# Mutating an antibody against holo-[acyl-carrier-protein] synthase

The target is holo-[acyl-carrier-protein] synthase from the Terrabacteria group: MKASPFRVGIDLVAVQQVRESLERYGQRYLQRIFTDDEQSYCLSLATAQAQIASLSARFAAKEATMKVLRIERGIDWRQIEVRRWPEGYCDLVLSGEAALLAQERGICTLSLSLSHEAEYATAIVIADFF

The starting antibody Fv, with heavy (H:) and light (L:) chains each numbered sequentially: VH: EVQLLESGGDLIQPGGSLRLSCAASGVTLSEYGISWVRQAPGKGLEWVSIILPWGITYYADSVKGRFTISRDNSKNTLYLQMHSLRAEDTAVYYCARVVDGNAMDVWGKGTTVTVSS VL: DIVMTQSPSFLSASVGDRVTITCRASQGYSEYLAWYQQKPGKAPKLLIQAASKLQSGVPSRFSGSGSGTEFTLTISSLQPEDFATYYCQQRNIRSVTFGQGTKVEIK

Folding the sequences together gives this model.
Amino acid sequence: MKASPFRVGIDLVAVQQVRESLERYGQRYLQRIFTDDEQSYCLSLATAQAQIASLSARFAAKEATMKVLRIERGIDWRQIEVRRWPEGYCDLVLSGEAALLAQERGICTLSLSLSHEAEYATAIVIADFF
Amino acid sequence: EVQLLESGGDLIQPGGSLRLSCAASGVTLSEYGISWVRQAPGKGLEWVSIILPWGITYYADSVKGRFTISRDNSKNTLYLQMHSLRAEDTAVYYCARVVDGNAMDVWGKGTTVTVSS
Amino acid sequence: DIVMTQSPSFLSASVGDRVTITCRASQGYSEYLAWYQQKPGKAPKLLIQAASKLQSGVPSRFSGSGSGTEFTLTISSLQPEDFATYYCQQRNIRSVTFGQGTKVEIK
């Protein structure tokens, strides 16, 4: 039995980058990049710092996923969704063109880990193949 | 030690305008979401509007297009600009700090708006 | 578009009684629920957030439970100072909704 190949994407995001976009474009930025469910969770956090850290981690997850999928053309960022479970775990949910690309590339599962602190957020995404 | 104090409530005729203020102490308003909630005499609580730390705003359908929430960070003060007031806008208006899970942990004592001919 | 319905709307009970108030969300959707106590002429007071997390300074006779579409506030042994109206509250994606309230009177 052969081990399946896998691919890793990692992204490190300066929280200030996301902060500046949010301050400049406001609700348009949120609606373009984040799903309604992502916005609902992130914006329910008590403080500005917690909110921006959580948004930045999701931004990093989307970028890391794009690296794994080797996306070379624009897609709707909302097709790559970080879904949160009640226990606090997060998973990736793909839709639309992002899901089609994953299928075309033979991706079986995507695994996600997120971390953040005051200045940076990071995400690692691991693709497993058939 | 977080305190919120509303002011600007008045008696006004239908169609009129008012601006309510919510002065905050012990908290920097730009760090939290802040909400307006109103209560008509003898009735329950009704959410009016919220402003998030990033200046993003949401409104109840009943006030959308007539009310504007805003914040002056230099004065640490929240505003509710009300236009085209109607009798059903008669209420005590509270401001409240929003925390985790959209719960409102600190409330002001309210300011009364009466819309009557 | 969530409607929060409290049951009962009115309740009369004796000191020492166990009191249960139910809050039901209309369309099977809810992320967070808070409970408030409001006494006449006063601003509401947060009792419970996230369905079951008791706020600091709130007596332990208050408890909350539930998930999904149905939530309860329980007062294990009603005290005279618990005469008040109780509200549940939840947030939809872009809106906040309160239940219609439950008025509790002490016999």

Every structure and outcome here is computed rather than measured, with effects on binding predicted from modelled interfaces.

## The heavy-chain loops and their light-chain neighbours

Problem: Does H:Pro53Ser + L:Arg94Gly sacrifice binding strength?

Solution: Yes, predicted strength falls sharply. H:Pro53, in CDR-H2, rests against target Ala48 and Gln51, while L:Arg94, in CDR-L3, only grazes Gln27, Gln31 and Asp36. The variant has no reliable modelled placement. Removing a proline and adding a glycine may make both loops too flexible, but neither mutation can be blamed alone. The starting design remains the running best.

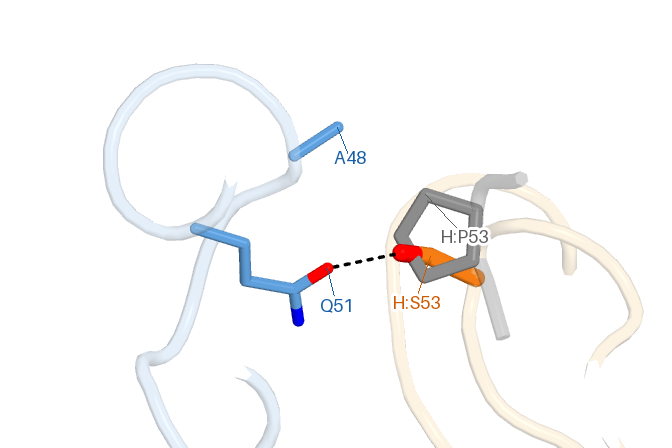
H:Pro53Ser beside target Ala48 and Gln51, with the old side chain in gray, the new one in orange and target residues in blue. In every panel, a dashed line is a polar contact in that particular model; the description keeps to bonds found in a majority of the models.

Problem: Weaker or stronger: the binder with H:Ile56Thr + L:Tyr32Glu?

Solution: Much weaker, by prediction, so the pair is dropped. H:Ile56 in CDR-H2 lies against target Gly26 and Leu30, and L:Tyr32 in CDR-L1 against Ser44. Both replacements are smaller and more polar, which plausibly costs packing surface, though the new complex is too uncertain to show it.

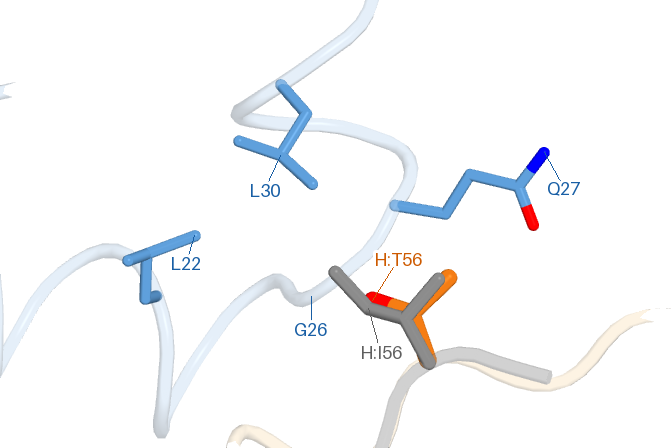
H:Ile56Thr with target Leu22, Gly26, Gln27 and Leu30.

Problem: Does H:Tyr32Asp + H:Leu52Trp compromise binding?

Solution: Yes, predicted binding is badly compromised, and neither mutation is kept. H:Tyr32 in CDR-H1 covers target Ala46 and Thr47, and H:Leu52 in CDR-H2 just reaches Leu43. No trustworthy arrangement emerges afterwards. Aspartate may be a poor substitute for the ring's broad face, or tryptophan may be too bulky.

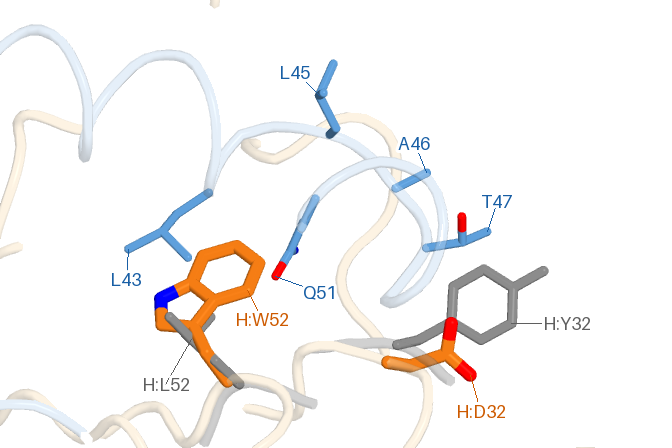
H:Tyr32Asp + H:Leu52Trp with target Leu43, Ala46 and Thr47.

Problem: Does H:Glu31Arg + H:Val99Leu favour binding or disfavour it?

Solution: The prediction is that it strongly disfavours binding, so the start stands. H:Glu31 in CDR-H1 makes a backbone-to-backbone hydrogen bond with target Ala48, and H:Val99 in CDR-H3 brushes Ser44 and Ala46. Arginine could in principle keep that bond, so these contacts do not explain the loss. Charge reversal or altered loop shape might, but there is no dependable structure to check.

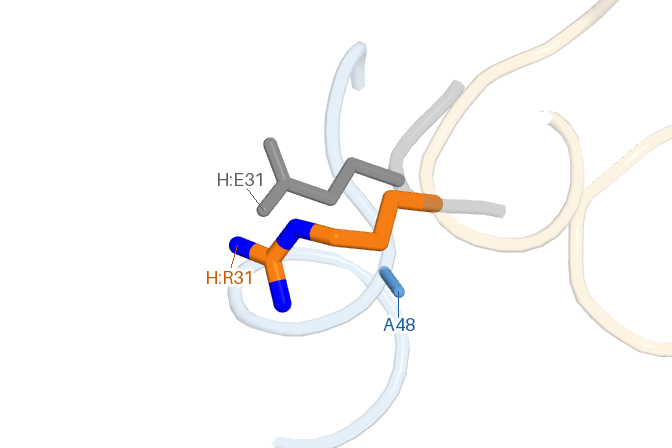
H:Glu31Arg next to target Ala48.

Problem: Is binding lost with H:Pro53Asp + L:Ile93Phe?

Solution: Yes, predicted binding declines steeply, and the pair is set aside. Aspartate puts a charge where proline meets target Ala48 and Gln51, while phenylalanine enlarges the CDR-L3 residue lying against Asp36. The variant cannot be placed with confidence. A second loss involving H:Pro53 suggests its rigid ring matters, although both trials include another mutation.

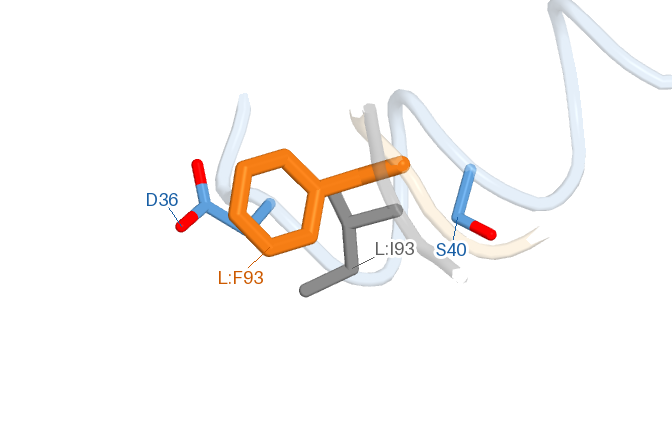
L:Ile93Phe near target Asp36 and Ser40, with the variant laid onto the earlier design's pose.

## CDR-H3 and CDR-L3 near target Leu43

Problem: Would you expect H:Val99Ile + L:Arg91Thr to loosen this binder's hold on the target?

Solution: No, the predicted hold is about unchanged. Isoleucine, branched like valine, keeps the same faint touch on target Ser44 and Ala46. Threonine gives up the marginal contact that L:Arg91, in CDR-L3, makes with Leu43. Elsewhere, H:Trp54 loses its hydrogen bond to Gln51 and L:Ile93 leaves Asp36, suggesting neither contact is essential. With no gain, the running best stays.

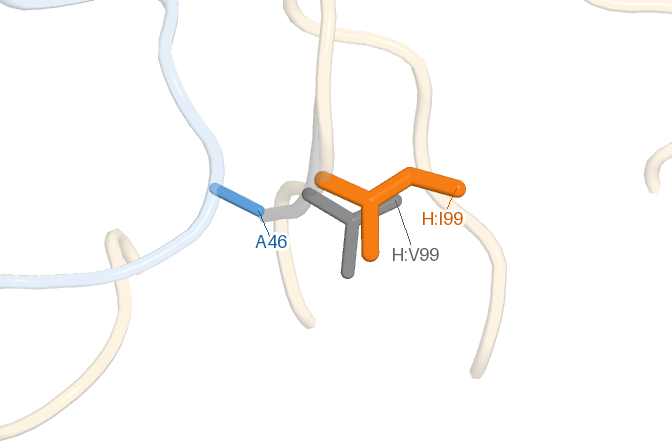
H:Val99Ile near target Ala46.

Problem: Does L:Arg91Lys sacrifice binding strength?

Solution: No, predicted strength is roughly preserved. Lysine keeps the positive charge but has no lasting target contact, while L:Ile93 picks up packing against Gln39. The arginine's glancing contact with Leu43 seems to contribute little. The mutation is not carried forward.

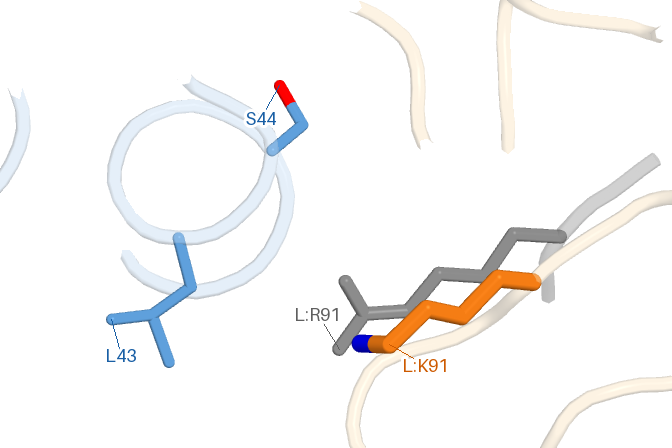
L:Arg91Lys with target Leu43 and Ser44.

## CDR-H2 and the light-chain rim

Problem: Weaker or stronger: the binder with H:Trp54Gln?

Solution: Far weaker in the prediction, so tryptophan stays. This CDR-H2 residue nestles against target Arg19, Leu22, Ala48 and Ile52 and hydrogen-bonds to Gln51. With glutamine, no convincing complex forms in the model. Glutamine can make hydrogen bonds but lacks a broad nonpolar face, which is probably what this largely hydrophobic, helical patch needs.

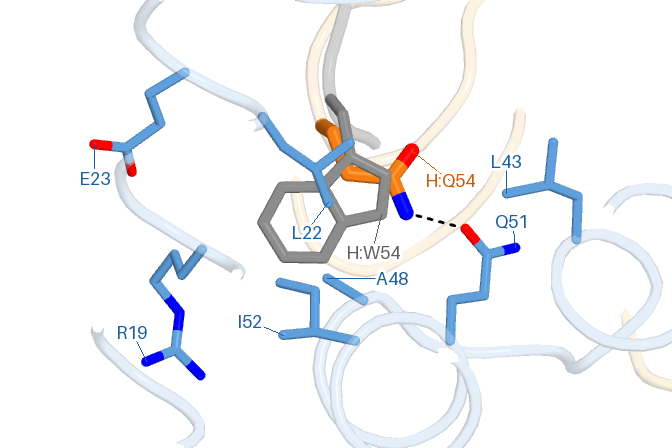
H:Trp54Gln among target Arg19, Leu22, Ala48, Gln51 and Ile52.

Problem: Does H:Tyr32Arg + H:Pro53Asn compromise binding?

Solution: Yes, predicted binding is compromised, and the pair is dropped. H:Asn53 keeps the packing against target Ala48 and Gln51 and adds a hydrogen bond to Gln51. However, H:Arg32 merely skims Ala46, where tyrosine covers Ala46 and Thr47.

Elsewhere, L:Tyr32 gains contact with Tyr41, but H:Glu31 loses its backbone bond to Ala48, H:Ile56 its packing against Gly26, and H:Asp100 its packing against Ala46. The new hydrogen bond apparently cannot pay for a poorer overall fit.

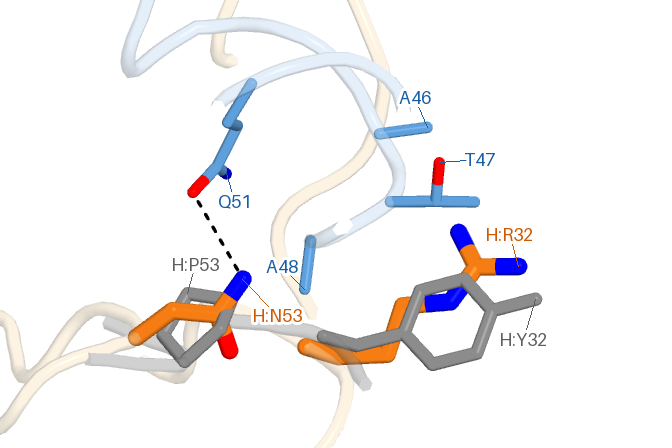
H:Tyr32Arg + H:Pro53Asn with target Ala46, Thr47, Ala48 and Gln51.

Problem: Does L:Glu31Leu + L:Arg94Pro favour binding or disfavour it?

Solution: It disfavours binding in the model, so the start is still the running best. Neither glutamate nor leucine at L:31, in CDR-L1, engages the target consistently. Proline removes the light contacts of L:Arg94 with Gln27, Gln31 and Asp36, and neighbouring L:Ile93 comes away from Asp36. Proline may distort CDR-L3, though this trial does not isolate it.

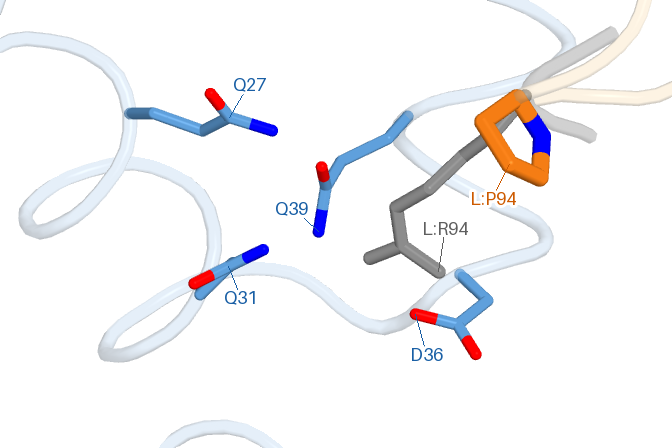
L:Arg94Pro with target Gln27, Gln31, Asp36 and Gln39.

Problem: Is binding lost with H:Leu52Phe?

Solution: No, it is predicted to be about preserved. The larger ring turns a slight touch on target Leu43 into real packing, while H:Trp54 loses its hydrogen bond to Gln51. The changes may offset each other, or both may matter little. Leucine is retained.

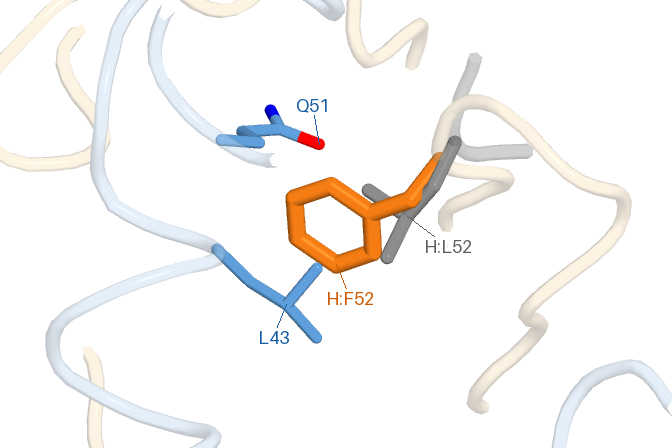
H:Leu52Phe beside target Leu43 and Gln51.

## Around target Ser44 and Ala46

Problem: Would you expect H:Gly101Tyr + L:Arg91Tyr to loosen this binder's hold on the target?

Solution: No, it tightens the predicted hold, and this design becomes the running best. In CDR-H3, H:Tyr101 keeps glycine's backbone hydrogen bond with target Ser44 and adds packing against Tyr41. L:Tyr91 settles against Ser40 and Ser44 and hydrogen-bonds to Ser44, while H:Asn102 loses its packing there.

Tyrosine's ring and hydroxyl plausibly suit a helix displaying both serines and an aromatic residue. The credit belongs to the pair, since neither is tried alone.

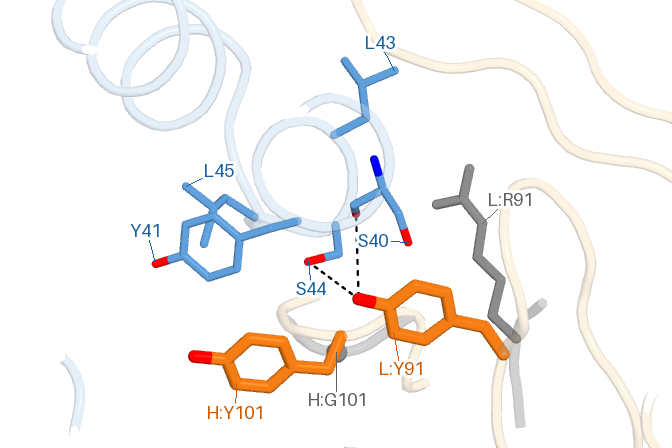
H:Gly101Tyr + L:Arg91Tyr with target Ser40, Tyr41, Leu43 and Ser44.

Problem: Does H:Asp100Tyr sacrifice binding strength?

Solution: Yes, predicted strength is sacrificed, so aspartate stays. H:Asp100 in CDR-H3 hydrogen-bonds to the backbone of target Ala46. Tyrosine trades that bond for packing against Leu45 and Ala46. L:Tyr91 also loses its hydrogen bond to Ser44, although L:Ile93 gains contact with Gln39. This target loop seems better served by a compact hydrogen-bonding partner than by extra bulk.

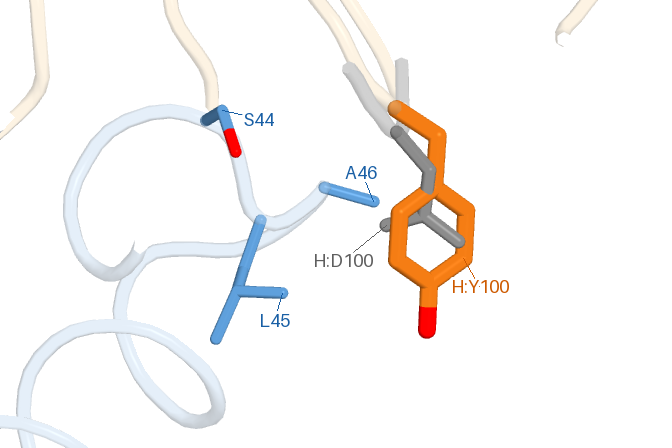
H:Asp100Tyr with target Ser44, Leu45 and Ala46.

## The helical patch and the base of CDR-H3

Problem: Weaker or stronger: the binder with H:Trp54Phe?

Solution: Stronger, by prediction, and the mutation joins the running best. Phenylalanine keeps the packing that tryptophan makes in this background against target Arg19, Leu22, Glu23, Ala48 and Ile52, but drops the hydrogen bond to Gln51. Together with the glutamine trial, this suggests the aromatic face is what counts. The smaller ring may fit more comfortably, though no new contact explains the gain.

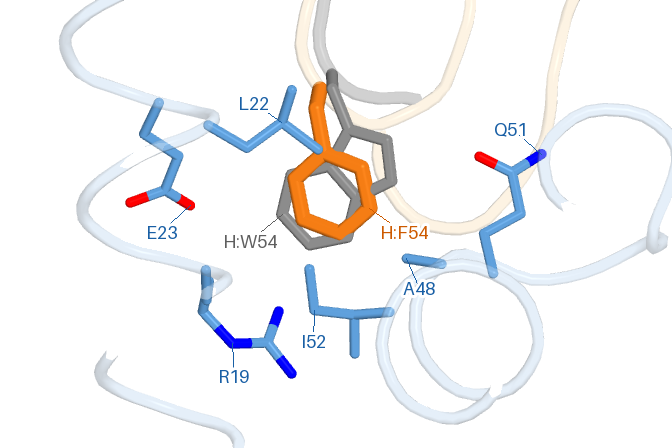
H:Trp54Phe among target Arg19, Leu22, Glu23, Ala48, Gln51 and Ile52.

Problem: Does H:Val98Asn + L:Ser30Lys compromise binding?

Solution: It doesn't; it strengthens predicted binding, and both mutations are kept. Position H:98, at the base of CDR-H3, only grazes target Ala46 before and after, and L:30 in CDR-L1 makes no persistent contact either way. H:Asn102 does regain its packing against Ser44. An indirect adjustment of the loop is possible, but the mutated residues' own contacts do not explain the result.

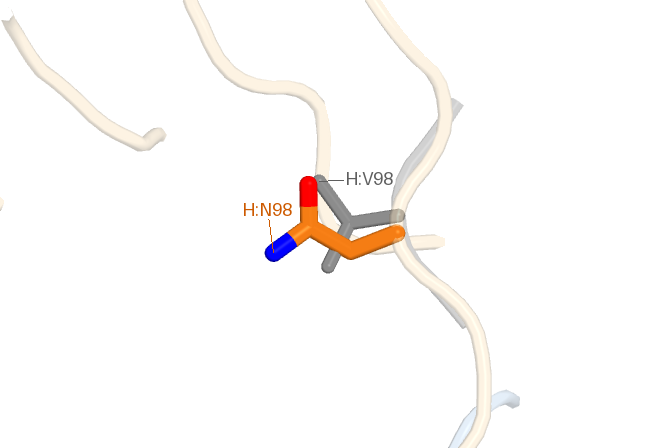
H:Val98Asn, with no target residue close enough to be drawn.

## What the target wants from a binder

The overall best design carries H:Trp54Phe + H:Val98Asn + H:Gly101Tyr + L:Ser30Lys + L:Arg91Tyr. It is predicted to bind far better than the start, with a confidently modelled interface.

Its sequence: VH: EVQLLESGGDLIQPGGSLRLSCAASGVTLSEYGISWVRQAPGKGLEWVSIILPFGITYYADSVKGRFTISRDNSKNTLYLQMHSLRAEDTAVYYCARNVDYNAMDVWGKGTTVTVSS VL: DIVMTQSPSFLSASVGDRVTITCRASQGYKEYLAWYQQKPGKAPKLLIQAASKLQSGVPSRFSGSGSGTEFTLTISSLQPEDFATYYCQQYNIRSVTFGQGTKVEIK

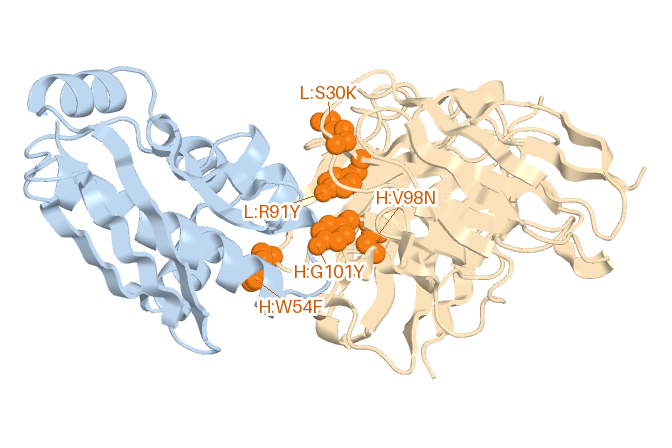
The whole final complex, with the target in pale blue, the binder in pale orange and side chains that differ from the start as orange spheres.

The predictions favour an aromatic ring at H:54 against target Arg19, Leu22, Ala48 and Ile52, with phenylalanine ahead of tryptophan. They favour tyrosines at H:101 and L:91 together, covering Tyr41 and hydrogen-bonding with Ser44. Along target Ala46 to Gln51, they support keeping the short, polar H:Asp100, the backbone bond from H:Glu31, and the rings of H:Tyr32 and H:Pro53. Nonpolar H:Leu52, H:Ile56 and L:Ile93 complete the packing, while H:Asn98 with L:Lys30 appears to help indirectly.

The clearest things to avoid are glutamine at H:54 and tyrosine at H:100, each predicted to weaken binding on its own. Replacing H:Pro53, putting a charge in place of H:Tyr32 or L:Tyr32, and placing glycine or proline at L:94 also look unfavourable, though that evidence comes only from paired mutations. Overall, the models favour aromatic packing that leaves the hydrogen bonds to target Ser44, Ala46 and Ala48 in place.